# Side-chain swaps in a helical minibinder against an actinomycete protein

The target, a putative nucleic acid-binding protein from Actinomycetes: MGLMLDTSAVIGWVELQDAGLVRWLLEAADDGVPAIHAVTLGELERGVLEAPDEATKARRGATLRFSREELTVVPLSASAEQAHLFGVVSSAVSRKVSHNDCWITAAALEADDALVTMDHRLAEQLRSAVDGEGHLADWLAARERTLEIKYCSR

The starting minibinder, 66 residues long: SPLRRYLPRMSRIVGDILDVISEGRASPSTPGSPLLRLVEKNSAEMLEVRVERARRLYEEEERARR

Computed backbone of the complex, before any changes:
């Protein structure tokens, strides 16, 4: 089973060394390299450019470099499947959930990865969509699948 | 060490990571897994970043005392 990390989980692990998330990764470790979506690299790039001082810029730059060089990067794909799954996910969650999070979730669904997040709203919205009625629940039911969500609080 | 006051959070995190690694090696887990190696590598690299910041702060304080 693979792991897809959203931007909150990448920052929480790679940059912030959140103890709970790090311990979870070490104790539940798979043999596989975790995946991220290309939109997460875009968010990390923006964070480097917006850094308010040199120390923050250096820390965010190190996070970006590690993520780009060591993790599996899933592209933003024009394929019909990823685009369809973006539509399925974005229709099933609040409009307050970012489009980037919808792309990341679409990629997790396409790869049948667990989604790892530290974002409470995303985790709750996706849990509700998976357990409820709607296009995401229907898509999963038709395939006898679920979306595994690993929510790690701060 | 004069840098210690700038690193207390990082020292604790490193200690926690080493404890988990030691526990993992004592269990039937796979200590050589790619994810485990990435966690270890990331922790070492982030420690280097924080040590460099601590060094810069120390040098700035020494310069200001002149």
């Amino acid at each position: 089973m693979g792991l897809m990390l959203d931007t909150s989980a990448v920052i929480g692990w790679v940059e912030l060394q959140d103890a709970g998330l790090v311990r979870w990764l070490l104790e539940a470790a798979d043999d596989g390299v975790p995946a991220i979506h290309a939109v997460t690299l875009g968010e990390l790039e923006r964070g480097v450019l917006e850094a308010p001082d040199e120390a923050t810029k250096a820390r965010r730059g190190a996070t970006l470099r590690f993520s780009r060089e060591e993790l599996t990067v899933v592209p933003l794909s024009a394929s019909a499947e990823q685009a369809h799954l973006f539509g399925v996910v974005s229709s099933a969650v609040s409009r307050k959930v970012s489009h980037n999070d919808c792309w990341i979730t679409a990629a997790a669904l396409e790869a049948d990865d667990a989604l790892v997040t530290m974002d409470h709203r995303l985790a709750e919205q996706l849990r509700s969509a998976v357990d409820g009625e709607g296009h995401l629940a229907d898509w999963l039911a038709a395939r006898e699948r679920t979306l595994e969500i690993k929510y790690c609080s701060r | 060490s004069p840098l210690r006051r700038y690193l207390p959070r990082m020292s604790r995190i490193v200690g926690d990571i080493l404890d988990v690694i030691s526990e993992g090696r004592a269990s039937p887990s796979t200590p050589g897994s790619p994810l485990l190696r990435l966690v270890e590598k990331n922790s070492a690299e982030m420690l280097e970043v924080r040590v460099e910041r601590a060094r810069r702060l120390y040098e700035e304080e020494e310069r200001a005392r002149r």

The site was mostly helical. At one end, target W13, L25, L26 and F66 formed a hydrophobic surface with the loop residues A29, V33 and P34, edged by D31 and E70. From there it ran past target V14 and Q17 to A62, R59 and A55. The binder laid its second helix along this surface, from P34 to R53, while I13 and V20 reached in from its first helix.

All structures here were computed, and each outcome was judged from the modelled interface rather than measured. Every mutant was made from, and compared with, the best design up to that point, called the template.

## 1. V20Y+N42Y

Predicted binding was reduced by V20Y+N42Y. In the template, binder V20 rested against target L26, while binder N42 lay against target V14 and F66 and hydrogen-bonded to Q17 and the backbone of V14. The mutant could not be placed reliably on the target. A tyrosine probably could not reproduce the short amide's bonding geometry, though either ring may have crowded the interface.

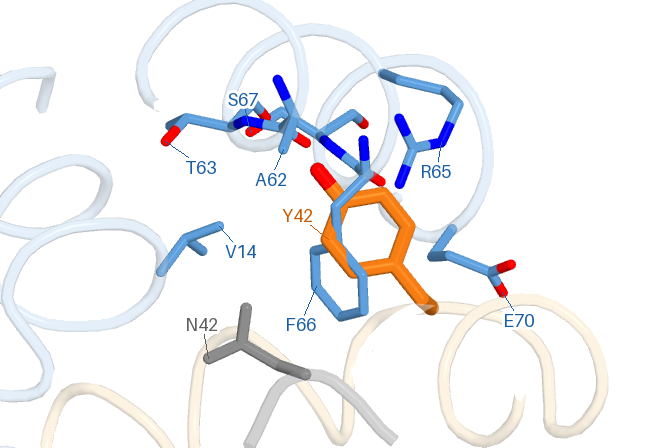
N42Y overlaid on the template pose near target V14, F66 and E70, with the old side chain gray, the new one orange and the target's residues blue. These views use one predicted model apiece and draw its polar contacts as dashes; the text goes by what most predictions agree on, which may be fewer bonds.

## 2. L35Y+M46I

L35Y+M46I reduced predicted binding. Binder L35 had nestled among target L25, A29 and P34, and binder M46 had met target A62. With the swaps, the binding mode became uncertain. Tyrosine brought a rigid ring and a hydroxyl to a nonpolar spot, and isoleucine gave up methionine's reach, but their separate costs were unknown.

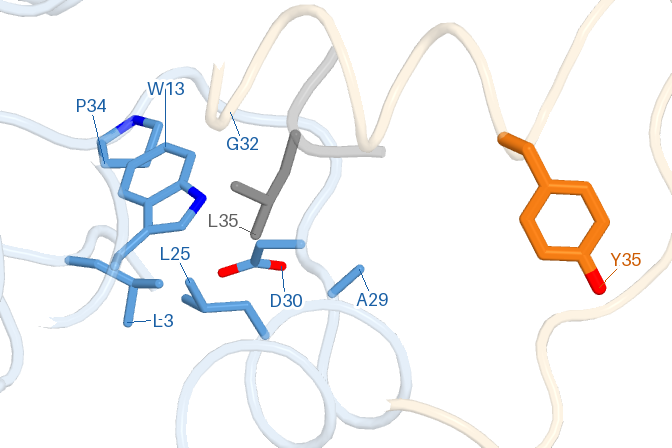
L35Y overlaid on the template pose among target W13, L25, A29 and P34.

## 3. L38A

With L38A alone, predicted binding was reduced. The binder's leucine had sat between target W13 and F66, also touching V33 and E70, and the alanine mutant had no dependable placement. Alanine suits a helix well, so the likelier problem was that a methyl group left those aromatic surfaces uncovered.

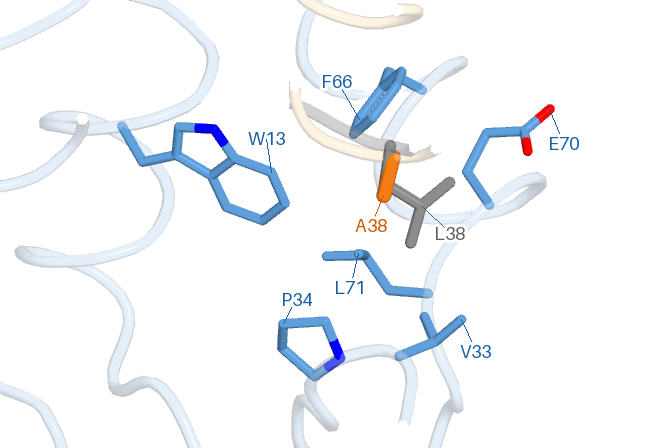
L38A beside target W13, V33, F66 and E70.

## 4. M46T

The single swap M46T lowered predicted binding. Binder M46 had reached target A62, and with threonine there the complex was poorly defined. Threonine is shorter, more polar and branched at the beta carbon, which helices tolerate less well. The isoleucine in mutant 2 shared that branching, so both results were consistent with a preference for a long, flexible chain.

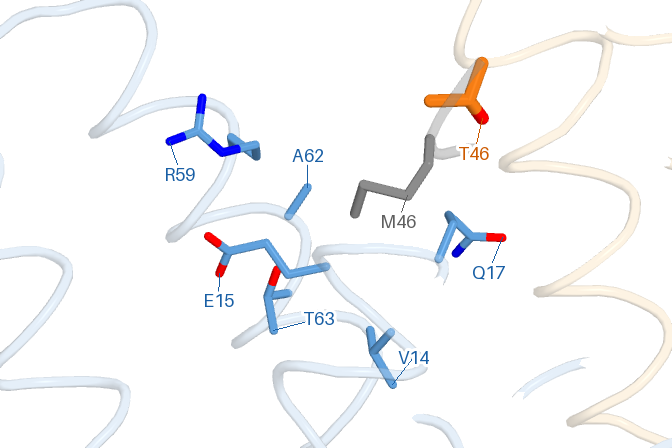
M46T overlaid on the template pose near target Q17, R59 and A62.

## 5. V51G

V51G left predicted binding essentially unchanged. Neither valine nor glycine at this position in the binder's second helix made a lasting contact with the target, although the surrounding interface shifted. Binder M46 gained target R59, binder V49 gained target A58, and binder R50 formed a hydrogen bond to the backbone of target E15. Meanwhile, binder N42 and S43 lost their hydrogen bonds to target Q17. The gains and losses may have cancelled, and the swap was not kept.

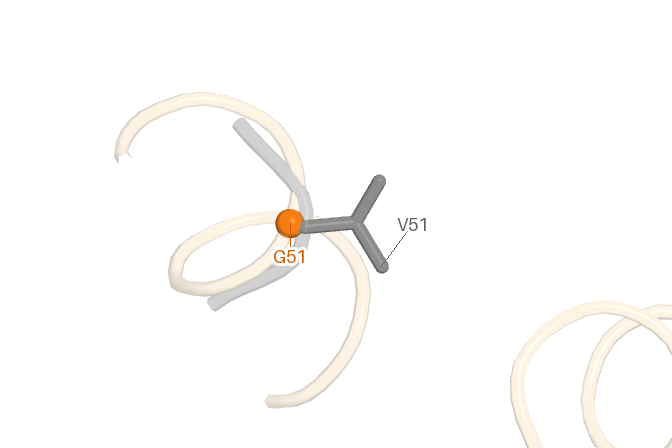
V51G, with no target residue near enough to be drawn.

## 6. D16E+L36I

For D16E+L36I, predicted binding was reduced. Binder D16 had no regular partner on the target and binder L36 only grazed target L26, yet the mutant lacked a convincing binding mode. The contacts did not explain this result. A beta-branched isoleucine might have disturbed the binder's own helix, but that was not tested separately.

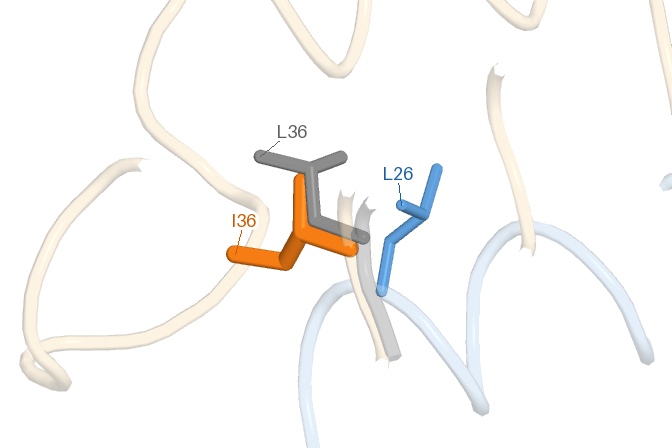
L36I next to target L26.

## 7. P34H+L38I

The pair P34H+L38I gave reduced predicted binding. The binder's P34 had leaned on target D31, and its L38 had filled the space by target W13 and F66. No trustworthy contacts emerged for the replacements. Isoleucine kept leucine's size and hydrophobicity, so shape may have mattered, although replacing the proline at the start of the helix could equally have been responsible.

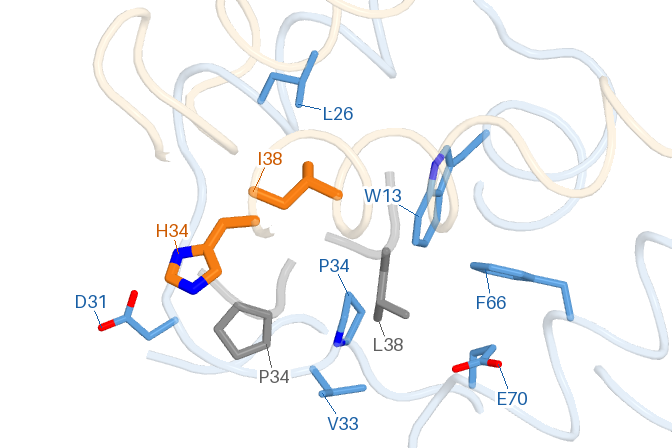
P34H+L38I overlaid on the template pose near target W13, D31, V33 and F66.

## 8. L35K

Predicted binding fell with L35K. Leucine had made nonpolar contacts with target L25, A29 and P34, whereas the lysine mutant could not be positioned with confidence. Burying an ammonium group among those side chains would strip away its water with little compensation, a plausible reason for the loss.

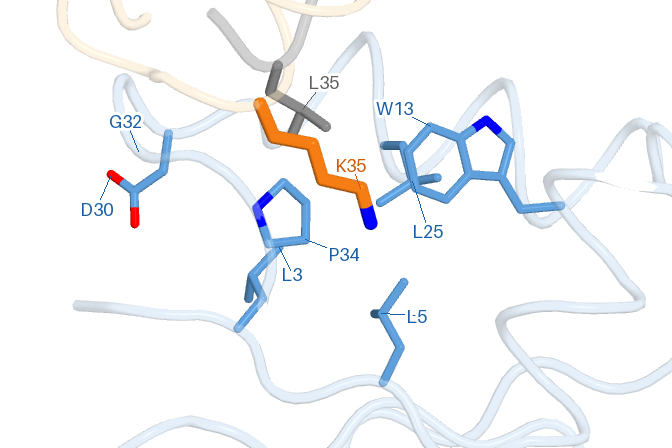
L35K overlaid on the template pose among target W13, L25, D30 and P34.

## 9. L35N+N42A

Together, L35N+N42A reduced predicted binding. The first swap put a polar amide where leucine had met target L25, A29 and P34. The second removed the amide that had bonded to target Q17 and the V14 backbone. The resulting complex was uncertain, and either mismatch could have accounted for it.

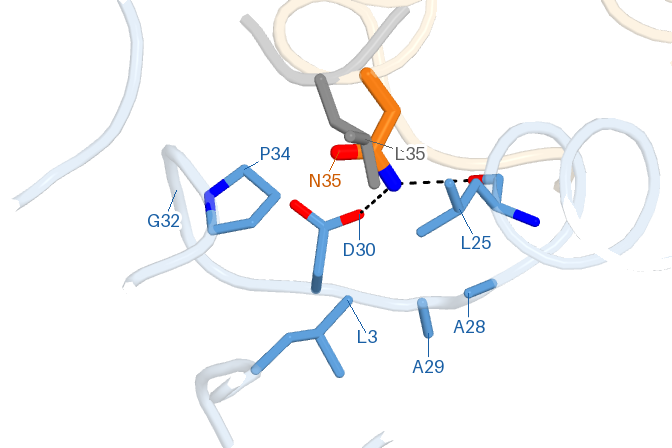
L35N beside target L25, A28, A29 and P34.

## 10. L35A

L35A was enough to reduce predicted binding. Alanine presumably fell short of target L25, A29 and P34, and the binder no longer had a well-defined seat. Since this swap added neither charge nor bulk, it suggested that the leucine's own nonpolar surface was contributing.

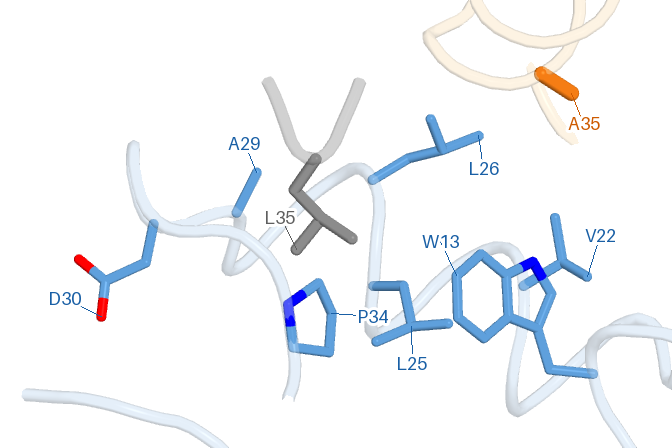
L35A overlaid on the template pose near target W13, L25, L26, A29 and P34.

## 11. L38E

The L38E mutant showed reduced predicted binding. Leucine's contacts with target W13, V33, F66 and E70 gave way to an unreliable model of the complex. A carboxylate here would face both burial against aromatic rings and repulsion from target E70. Taken with L38A, this pointed to a need for hydrophobic bulk.

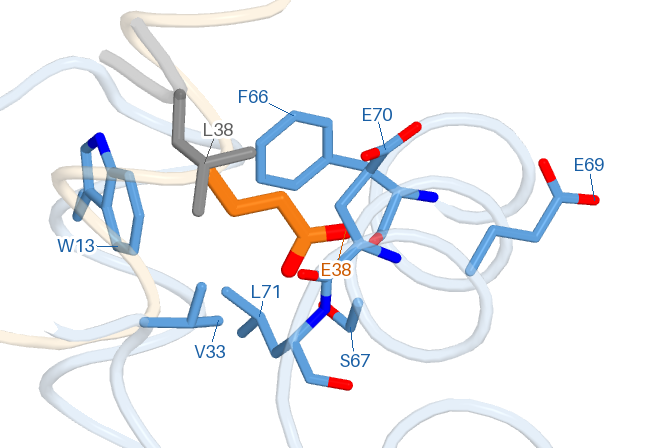
L38E overlaid on the template pose beside target W13, V33, F66 and E70.

## 12. V20Y+E45A

Predicted binding was reduced with V20Y+E45A. Binder V20 had touched target L26, and binder E45 had formed a salt bridge with target R65, which alanine could not make. The mutant's position was unresolved. V20Y had now appeared in two unfavorable pairs, but never alone, so the case against tyrosine remained circumstantial.

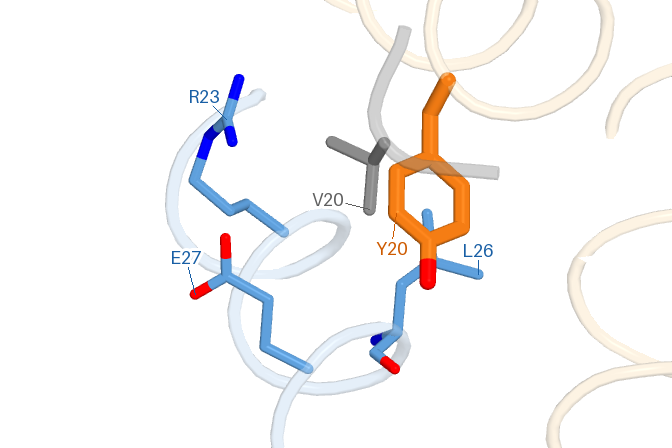
V20Y overlaid on the template pose near target R23, L26 and E27.

## 13. L35A+L38M

L35A+L38M lowered predicted binding. These two binder leucines had covered the hydrophobic surface from target L25 across to W13 and F66, and no clear arrangement survived their replacement. Because L35A was already unfavorable alone, the result showed only that methionine at 38 did not rescue it.

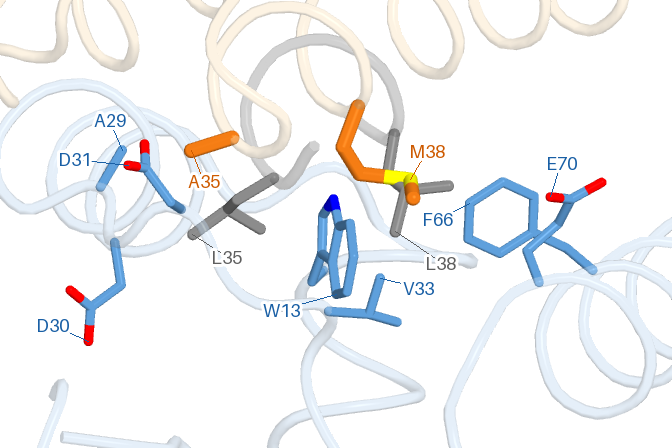
L35A+L38M overlaid on the template pose near target W13, A29, V33 and F66.

## 14. P34K+L35W

With P34K+L35W, predicted binding was reduced. Binder P34 had contacted target D31, so a lysine could in principle have paired with that acid, but the model was too uncertain to show it. Tryptophan may have been too large for the leucine's space beside target L25 and A29, though neither swap was isolated. The starting design remained the template.

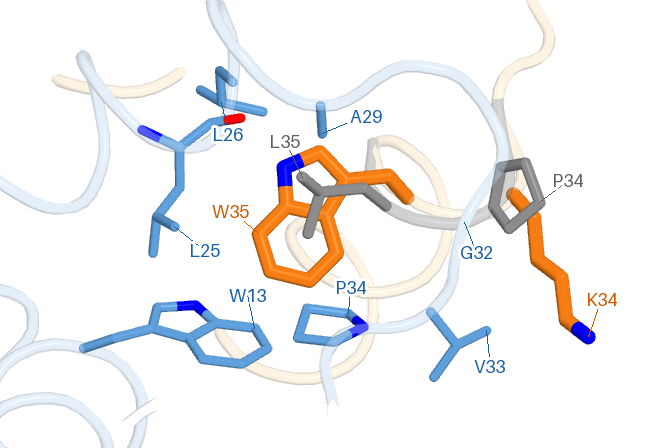
P34K+L35W beside target W13, L25, L26, A29 and P34.

## 15. R53H

With R53H, predicted binding was greatly improved, and this mutant became the template. Histidine lay against target A55, just as arginine had, and the contact changes appeared elsewhere. Binder M46 moved from target A62 to R59, binder V49 added target A58, and binder I17 in the first helix met target Q17.

A compact, mostly neutral ring may have suited the small A55 and let this part of the helix settle differently. It would also have removed a positive charge from the neighborhood of target R59. Both explanations were inferences, but the gain belonged to this one swap.

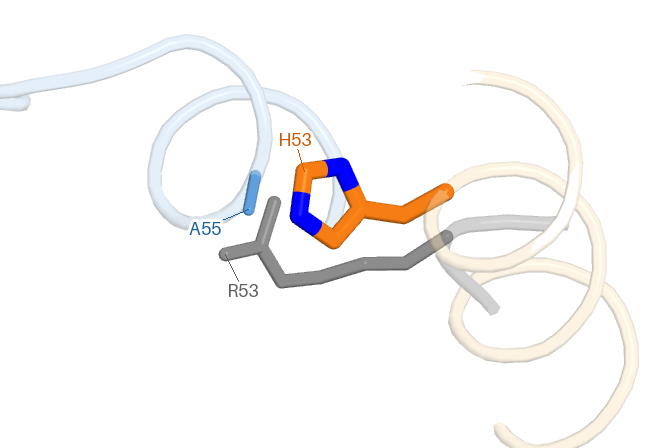
R53H next to target A55.

## 16. V49W+H53T

V49W+H53T sharply reduced predicted binding relative to the new template. Binder V49 had fitted against target A58 and R59, with binder H53 on target A55 a turn further along. The mutant had no credible placement. Tryptophan may have wedged the helices apart, or threonine may have been a poor substitute for the histidine ring. V49 and H53 were retained.

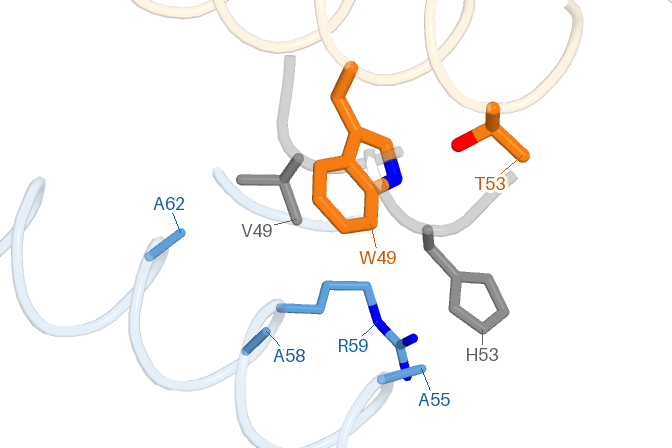
V49W+H53T facing target A55, A58, R59 and A62.

## 17. G24A+S29K

G24A+S29K improved predicted binding by a large margin, and both swaps were kept. Binder G24, in the first helix, had made no persistent target contact, whereas alanine brushed target L26. In the binder's loop, S29 had hydrogen-bonded to the backbone of target L26, and K29 bonded to the backbone of E27 instead. Binder L35 also gained contacts with target W13 and L26.

Alanine may have steadied the helix, and the shifted loop bond may have let L35 sit more fully on the hydrophobic surface. Since the swaps arrived together, neither could be given the credit.

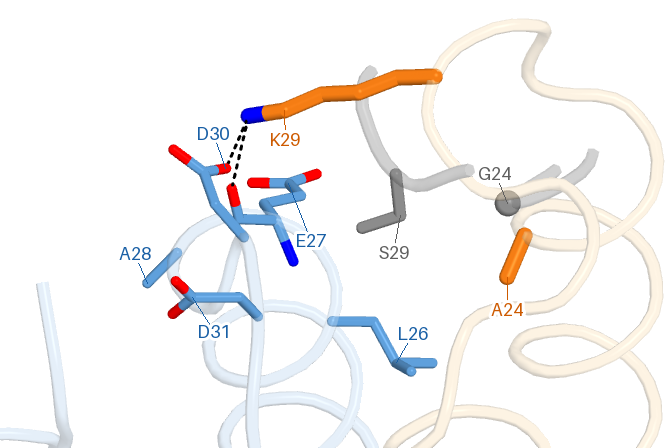
G24A+S29K near target L26, E27, A28, D30 and D31.

## The best design and what the target favors

The best design carried G24A+S29K+R53H: SPLRRYLPRMSRIVGDILDVISEARASPKTPGSPLLRLVEKNSAEMLEVRVEHARRLYEEEERARR

Its predicted binding was greatly improved over the start, and its interface was modelled with confidence. In the binder's first helix, I17 met target V22, V20 lay against target A19, V22 and R23, and E23 formed a salt bridge with that arginine. In its second helix, K41 kept its salt bridge with target E70, M46 touched target Q17 and R59, and R50 hydrogen-bonded to target Q17 and the E15 backbone despite the like charge of R59 nearby.

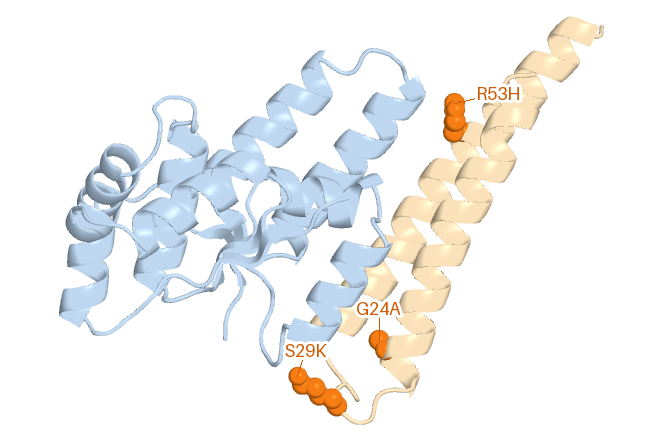
The whole final complex, with the target pale blue, the binder pale orange and the side chains changed by G24A+S29K+R53H as orange spheres.

The predictions favored leucines at binder positions 35 and 38, covering the hydrophobic surface around target W13, L25, L26 and F66. Shrinking either to alanine, or introducing lysine at 35 or glutamate at 38, reduced predicted binding. Further along, they preferred a long, flexible methionine to threonine at 46, and a compact histidine to arginine at 53.

The remaining preferences rested on paired swaps and were less certain by position: valines at binder 20 and 49, an asparagine at 42 bonding to the target backbone, and alanine at 24 together with lysine at 29. Every mutant with a large aromatic at 20, 35, 42 or 49 fared worse, so those are choices to treat warily. Overall, the predictions favored keeping the central leucines and refining the two ends of the interface.